Substitutions in a minibinder against a tetratricopeptide repeat protein

The starting design is a helical, 65-residue minibinder set against a tetratricopeptide repeat protein from Cyanobacteriota. Every structure here is computed, and every binding outcome is inferred from those structures rather than measured.

Target sequence: MKRADGVLLTVRLLLPKKPIRQAQKLKTLTQYVQRHPSGWKKRLALAELRYEMGHWEEAILDFRWVLARQPNLPQGLSVRLKLAKMLEILERPAEAMPVYQAALNRITYEPSRQYLQQAMESCQKNVDVAANDNNPHREEI

Starting design: SLEAEIARLEKIHSKLAYRVVQIQAEKEQTGSKKELKELSELEAKVKSATGLVGQRIAELKEALA

The predicted pose of the binder on its target:
Amino acid sequence: MKRADGVLLTVRLLLPKKPIRQAQKLKTLTQYVQRHPSGWKKRLALAELRYEMGHWEEAILDFRWVLARQPNLPQGLSVRLKLAKMLEILERPAEAMPVYQAALNRITYEPSRQYLQQAMESCQKNVDVAANDNNPHREEI
Amino acid sequence: SLEAEIARLEKIHSKLAYRVVQIQAEKEQTGSKKELKELSELEAKVKSATGLVGQRIAELKEALA
């Protein structure tokens, strides 16, 4: 990465700041994770940034990698809610179901549990719809 | 109508119940003892509101029966 100190600072003040900071942070975190492939903390930070930037397929892979190694992750409720939402929006509801279940297992407040159970019921309907669309093949012609 | 008001309140109740989930998730992210206390106080207030809305829904459903 190359910078002209004064000019780069001036350009940053004139442009939307969030995308520039995200791009710089993405580069830094990606390089760190490449150098430290077994560390989960910076990989989680990378996944969170990718989620914020809308790079969801990559974020899903990283969130899953982290959860596989840290099933009791302190941020586990937040991560699972983001992961399930991404999977549903990307039309992968069957993959979202176990993520919702794991999130539900971390919640004790009954109204919140009912909310997640309803979200899971809605998600299950999408699984059933996808299965029906793929299964009832009519005769070819 | 009572059915319409119940439906309206059930949407509010669901949003409040989700807000509790969001606060719990935010508490996971904070490292500050002060912020944790503030979020816990907010969580208690949202839980109280959720309970009141839930109670109102139950009252209206009883009135329908």

The binder's first helix supplies most of the interface. Its Ala17, Tyr18, Val20 and Val21 lie on a largely nonpolar target surface that includes Leu81, Tyr109, Pro111 and Tyr115, while its Ala25 and Glu28 meet the target stretch from Pro74 to Ser78. From the second helix, Lys47 and Thr50 reach target Tyr109 and Pro111.

1. Gly51Tyr replaces a second-helix glycine that only grazes target Tyr109. Relative to the starting design, predicted binding deteriorates. The tyrosine finds no lasting partner on the target, and the contacts do not explain the loss.

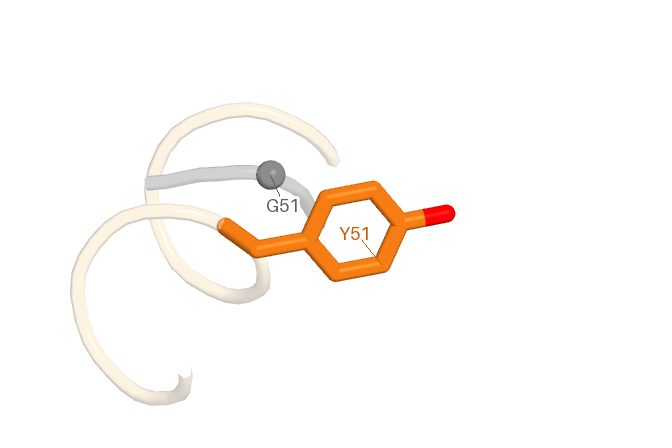
Gly51Tyr, with the old residue gray and the new one orange; target residues, blue in close-ups, are too distant to be drawn here. Throughout, dashed lines are the polar contacts of just the one model drawn; the description keeps to bonds found in a majority of the models.

2. Glu28Lys reverses the charge of a first-helix residue that rests on target Pro74, Gln75 and Leu77, hydrogen-bonds to the backbone of Leu77 and Ser78, and forms a salt bridge with Arg106. I'd call it a heavy loser for predicted binding. No reliable pose emerges. The carboxylate probably accepts hydrogen bonds from backbone NH groups at the start of a target helix, which lysine cannot do.

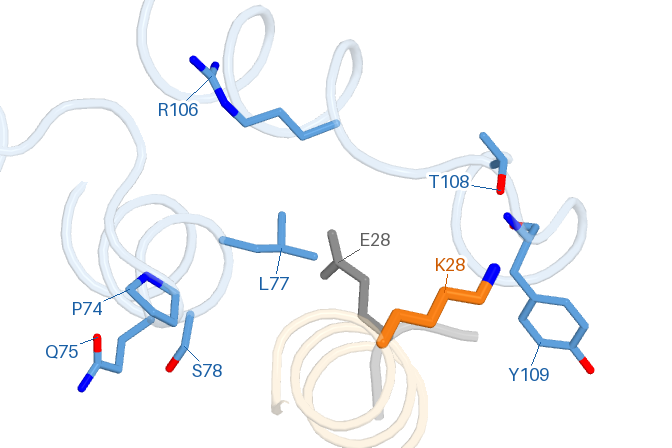
Glu28Lys with target Pro74, Gln75, Leu77, Ser78 and Arg106.

3. Val20Thr puts a hydroxyl in place of a methyl on a first-helix side chain lying against target Tyr109. Predicted affinity declines from the best design so far. The binder's placement becomes uncertain. Since the shapes are similar, added polarity beside the aromatic ring is the likely cost.

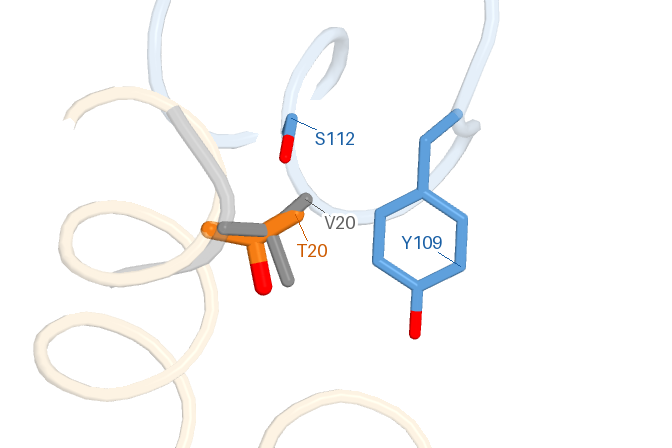
Val20Thr with target Tyr109 and Ser112.

4. Val21Ser changes the next binder residue, nestled among target Leu77, Leu81, Ile107 and Ser112. With it, the binder is expected to hold the target far less firmly. There is no dependable pose; serine is presumably too small and polar for this hydrophobic patch.

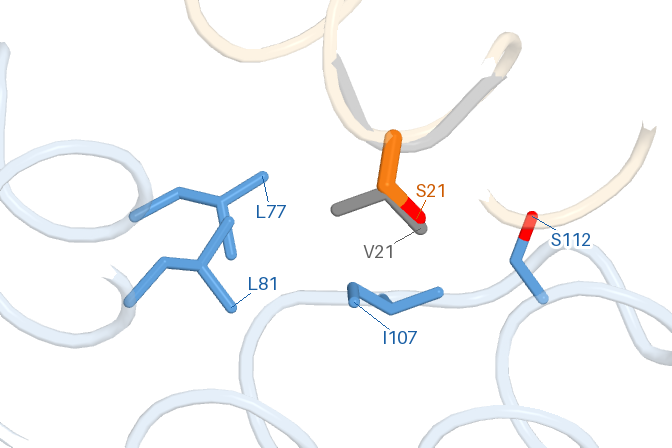
Val21Ser, overlaid on the earlier pose, with target Leu77, Leu81, Ile107 and Ser112.

5. Val21Ile adds a carbon to that same valine, amid the same target residues. The design outperforms the best design so far in predicted binding, and Ile21 is carried forward. Isoleucine touches target Leu81, Ile107 and Ser112, though not Leu77 in this model. The larger nonpolar side chain may fill the patch more completely.

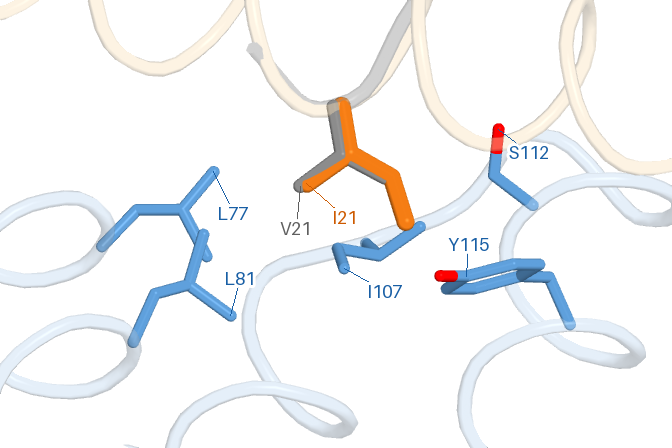
Val21Ile with target Leu77, Leu81, Ile107, Ser112 and Tyr115.

6. Ala25Tyr places an aromatic ring on the first helix, where alanine now meets target Leu77 and Ser78. Relative to the best design so far, computed binding deteriorates sharply. The complex has no convincing arrangement, perhaps because the helices approach too closely here to admit a ring.

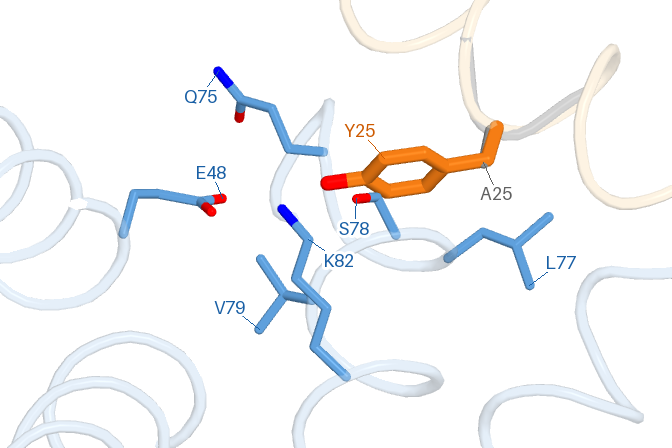
Ala25Tyr, overlaid on the earlier pose, with target Glu48, Leu77, Ser78 and Lys82.

7. Ala17Glu replaces a first-helix alanine that sits against target Pro111 and hydrogen-bonds through its backbone to Ser112. I'd call this a loser for predicted binding, by a wide margin. The binder cannot be placed with confidence. A long, charged side chain probably has no room at so close a contact.

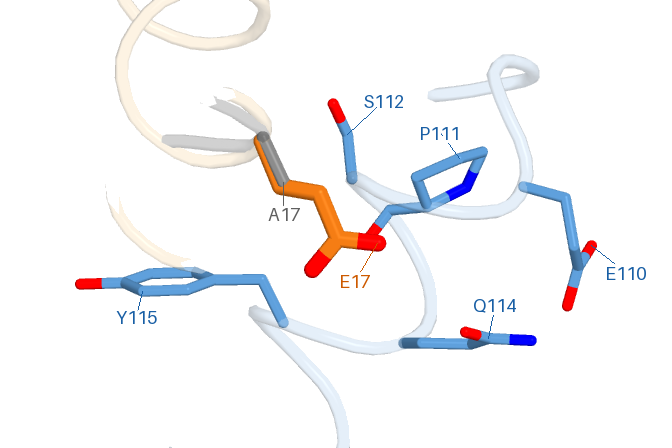
Ala17Glu, overlaid on the earlier pose, with target Glu110, Pro111, Ser112 and Tyr115.

8. Ser14Ile, Ile21Lys and Gly51Val come together. Binder Ser14 and Gly51 skim target Tyr115 and Tyr109 respectively, while Ile21 contacts target Leu81, Ile107 and Ser112. Predicted affinity declines steeply from the best design so far, and no trustworthy pose remains. Burying the charge of Lys21 is a plausible cause, but no substitution is isolated.

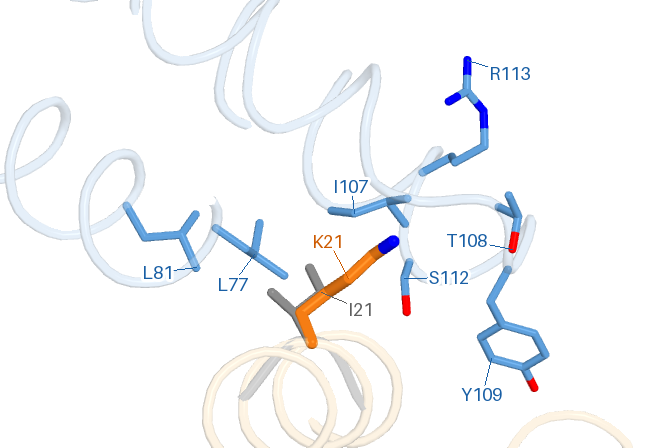
Ile21Lys, overlaid on the earlier pose, with target Leu77, Leu81, Ile107 and Ser112.

9. His13Tyr and Ala17Gly on the first helix accompany Leu52Lys on the second. The histidine brushes target Pro111, the alanine contacts Pro111 and Ser112, and the leucine has no steady partner on the target. The binder is expected to hold the target more firmly, and all three are carried forward. Tyr13 lies against target Pro111 and Gln114, Gly17 keeps the backbone bond to target Ser112, and Lys52 makes no lasting contact. Binder Ser14 gains a hydrogen bond to target Gln118, while Glu28 loses its salt bridge and Lys47 its backbone bond to target Tyr109. Glycine may let the helix settle closer as tyrosine covers more surface, although the credit cannot be divided.

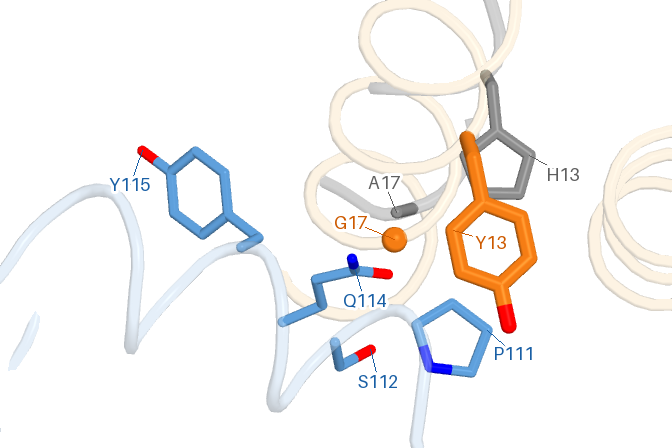
Ala17Gly and His13Tyr with target Pro111, Ser112, Gln114 and Tyr115.

10. Glu28Asp shortens the side chain that touches target Gln75 and Leu77 and bonds to the backbone of Leu77 and Ser78. The design underperforms the best design so far in modelled binding. Aspartate makes only glancing contact with target Pro74 and Gln75, and the hydrogen bonds disappear. The charge is unchanged, so reach appears to matter.

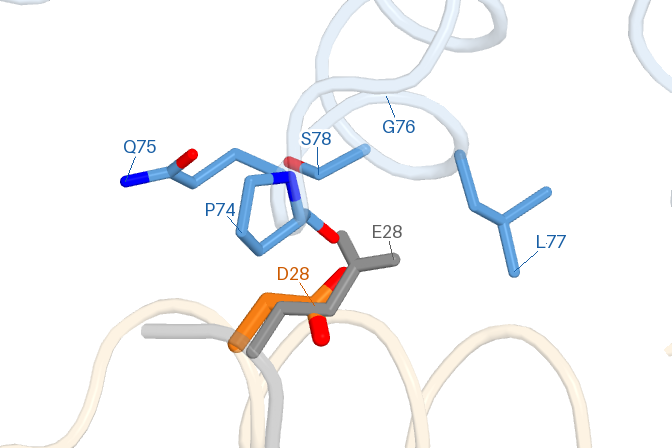
Glu28Asp with target Pro74 through Ser78.

11. Ser14Leu, Tyr18Leu and Lys47Trp replace residues that respectively bond to target Gln118, lean on Tyr115 and lie along Tyr109. Relative to the best design so far, predicted binding deteriorates greatly. Without a reliable pose, the cause stays open: a lost hydrogen bond, lost aromatic packing or added bulk could each contribute.

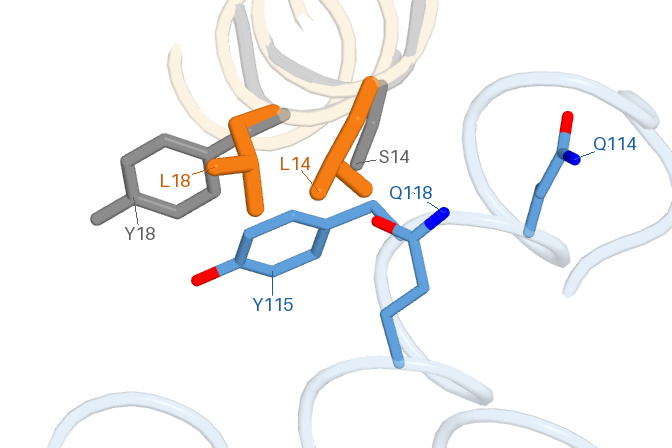
Ser14Leu and Tyr18Leu, overlaid on the earlier pose, with target Gln114, Tyr115 and Gln118.

12. Gly17Val adds a branched side chain where the binder backbone bonds to target Ser112. I'd call it a major loser for computed binding. Valine keeps that bond and touches target Pro111, Ser112 and Tyr115, and Glu28 regains its salt bridge to target Arg106. However, binder Tyr13 loses its packing and Ser14 its hydrogen bond. Valine seems to wedge this end of the helix away, consistent with the crowding inferred for Ala17Glu.

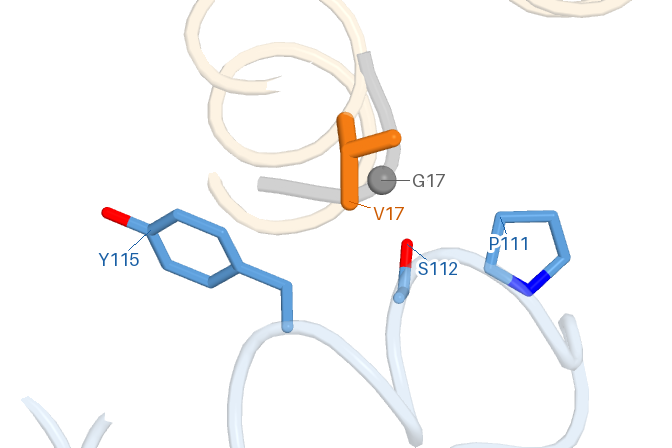
Gly17Val with target Pro111, Ser112 and Tyr115.

13. Tyr13Leu, Ser14Thr and Glu28Asp alter the residues facing target Pro111 and Gln114, Gln118, and the Leu77 and Ser78 backbone, respectively. Predicted affinity falls far below the best design so far. Thr14 preserves the bond to target Gln118, but Leu13 has no stable contact and Asp28 scarcely reaches the target. Losing the tyrosine's packing may compound the cost already seen for aspartate alone.

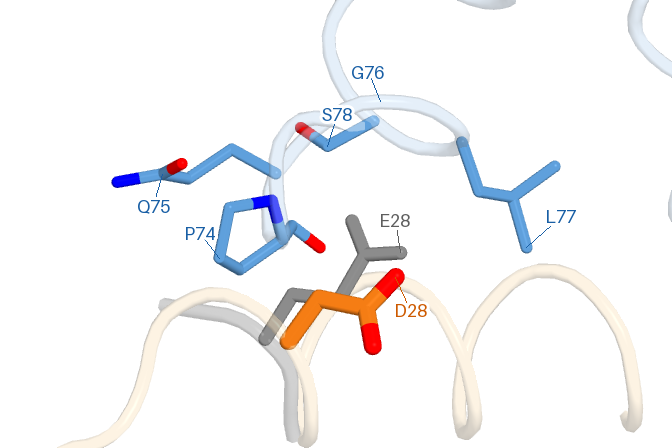
Glu28Asp with target Pro74, Gln75, Gly76, Leu77 and Ser78.

14. Gln29Asp puts a negative charge at a first-helix position that hydrogen-bonds to target Ser78. With it, the binder is predicted to hold the target more firmly, and Asp29 is carried forward. Aspartate keeps the bond and adds a salt bridge to target Lys82, which probably outweighs repulsion from nearby target Glu48. Binder Ala25 picks up contact with target Leu77, while Ile21 loses contact with target Ile107 and Ser112.

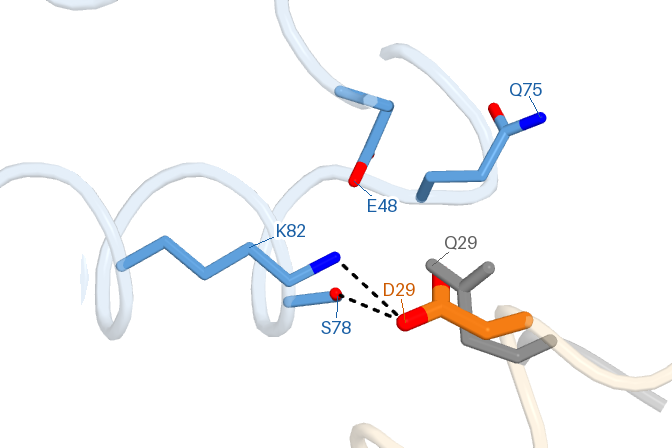
Gln29Asp with target Glu48, Gln75, Ser78 and Lys82.

15. Ser14Gly removes the side chain that hydrogen-bonds to target Gln118. The design underperforms the best design so far in predicted binding. Glycine merely grazes target Tyr115. The missing bond is a likely reason, and glycine may also loosen the helix.

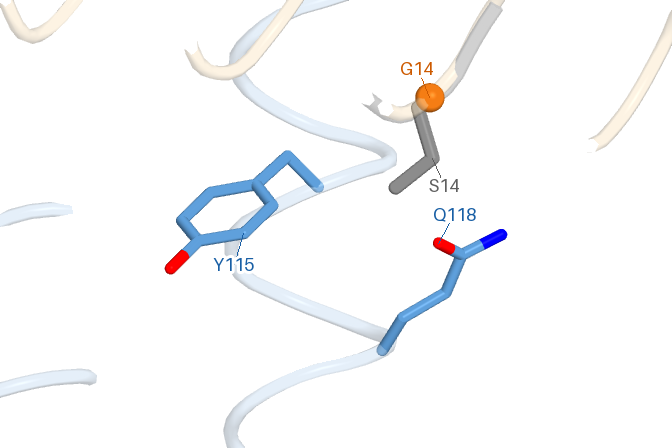
Ser14Gly with target Tyr115 and Gln118.

16. Lys47Leu exchanges the second-helix lysine beside target Tyr109 for a branched, uncharged residue. Relative to the best design so far, modelled binding deteriorates. Leucine still contacts that tyrosine, while binder Ala25 loses touch with target Leu77. These contacts offer no clear explanation.

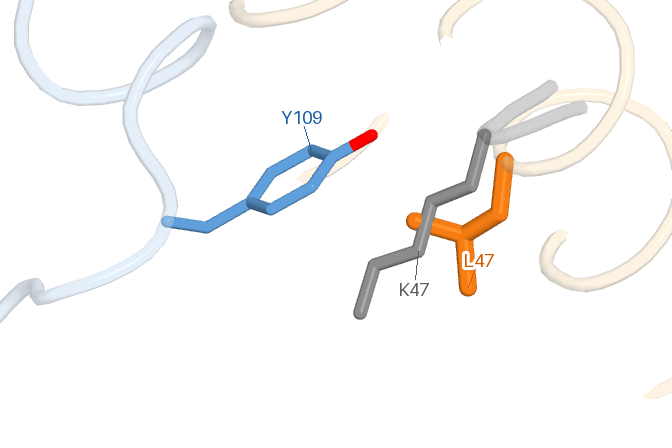
Lys47Leu with target Tyr109.

17. Glu28Asn puts a shorter, neutral amide where glutamate rests on target Pro74, Gln75 and Leu77 and bonds to the Leu77 and Ser78 backbone. Predicted affinity declines sharply from the best design so far. Asparagine instead touches target Pro74 and bonds to its backbone. Binder Ile21, Ala25 and Asp29 lose their respective contacts with target Tyr115, Leu77 and Ser78, suggesting that glutamate helps seat this whole stretch of helix.

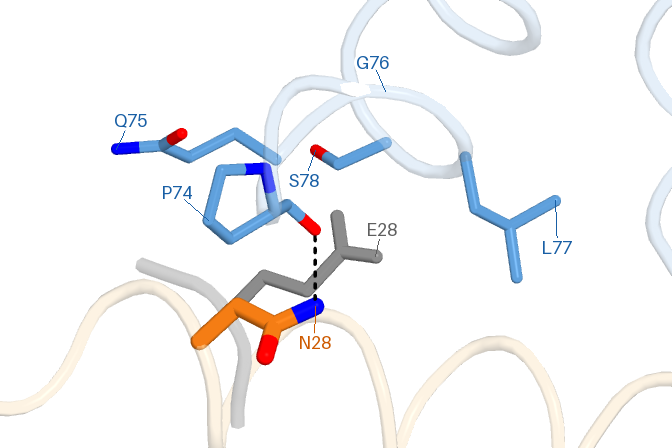
Glu28Asn with target Pro74 through Ser78.

The best overall is design 14, which carries His13Tyr, Ala17Gly, Val21Ile, Gln29Asp and Leu52Lys. Its interface is confidently modelled, and its predicted binding is far better than that of the starting design.

Final design: SLEAEIARLEKIYSKLGYRVIQIQAEKEDTGSKKELKELSELEAKVKSATGKVGQRIAELKEALA

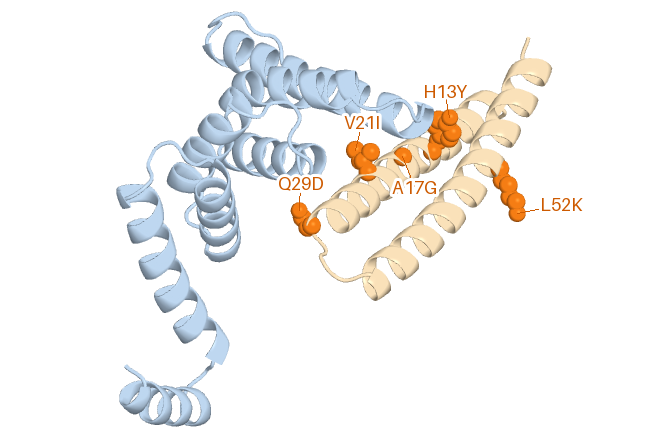
The final complex, with the target pale blue, the binder pale orange and side chains that differ from the start as orange spheres.

The predictions favor a binder whose first helix joins a close nonpolar fit to polar anchors at either end. Binder position 28 does best with glutamate, which reaches the backbone of target Leu77 and Ser78. Aspartate at 29 pairs with target Lys82, and serine at 14 bonds to target Gln118. Between them, the models prefer valine at 20, against target Tyr109, and isoleucine at 21, which ends up among target Leu77, Leu81, Tyr115 and Leu116. Small residues suit binder positions 17 and 25, and lysine does better than leucine at 47. The binder's Tyr13, Tyr18 and Thr50 add packing, though none is tested alone.

The predictions disfavor bulk at binder positions 17 and 25, tyrosine at 51, polar side chains at 20 and 21, and a shorter or positively charged residue at 28.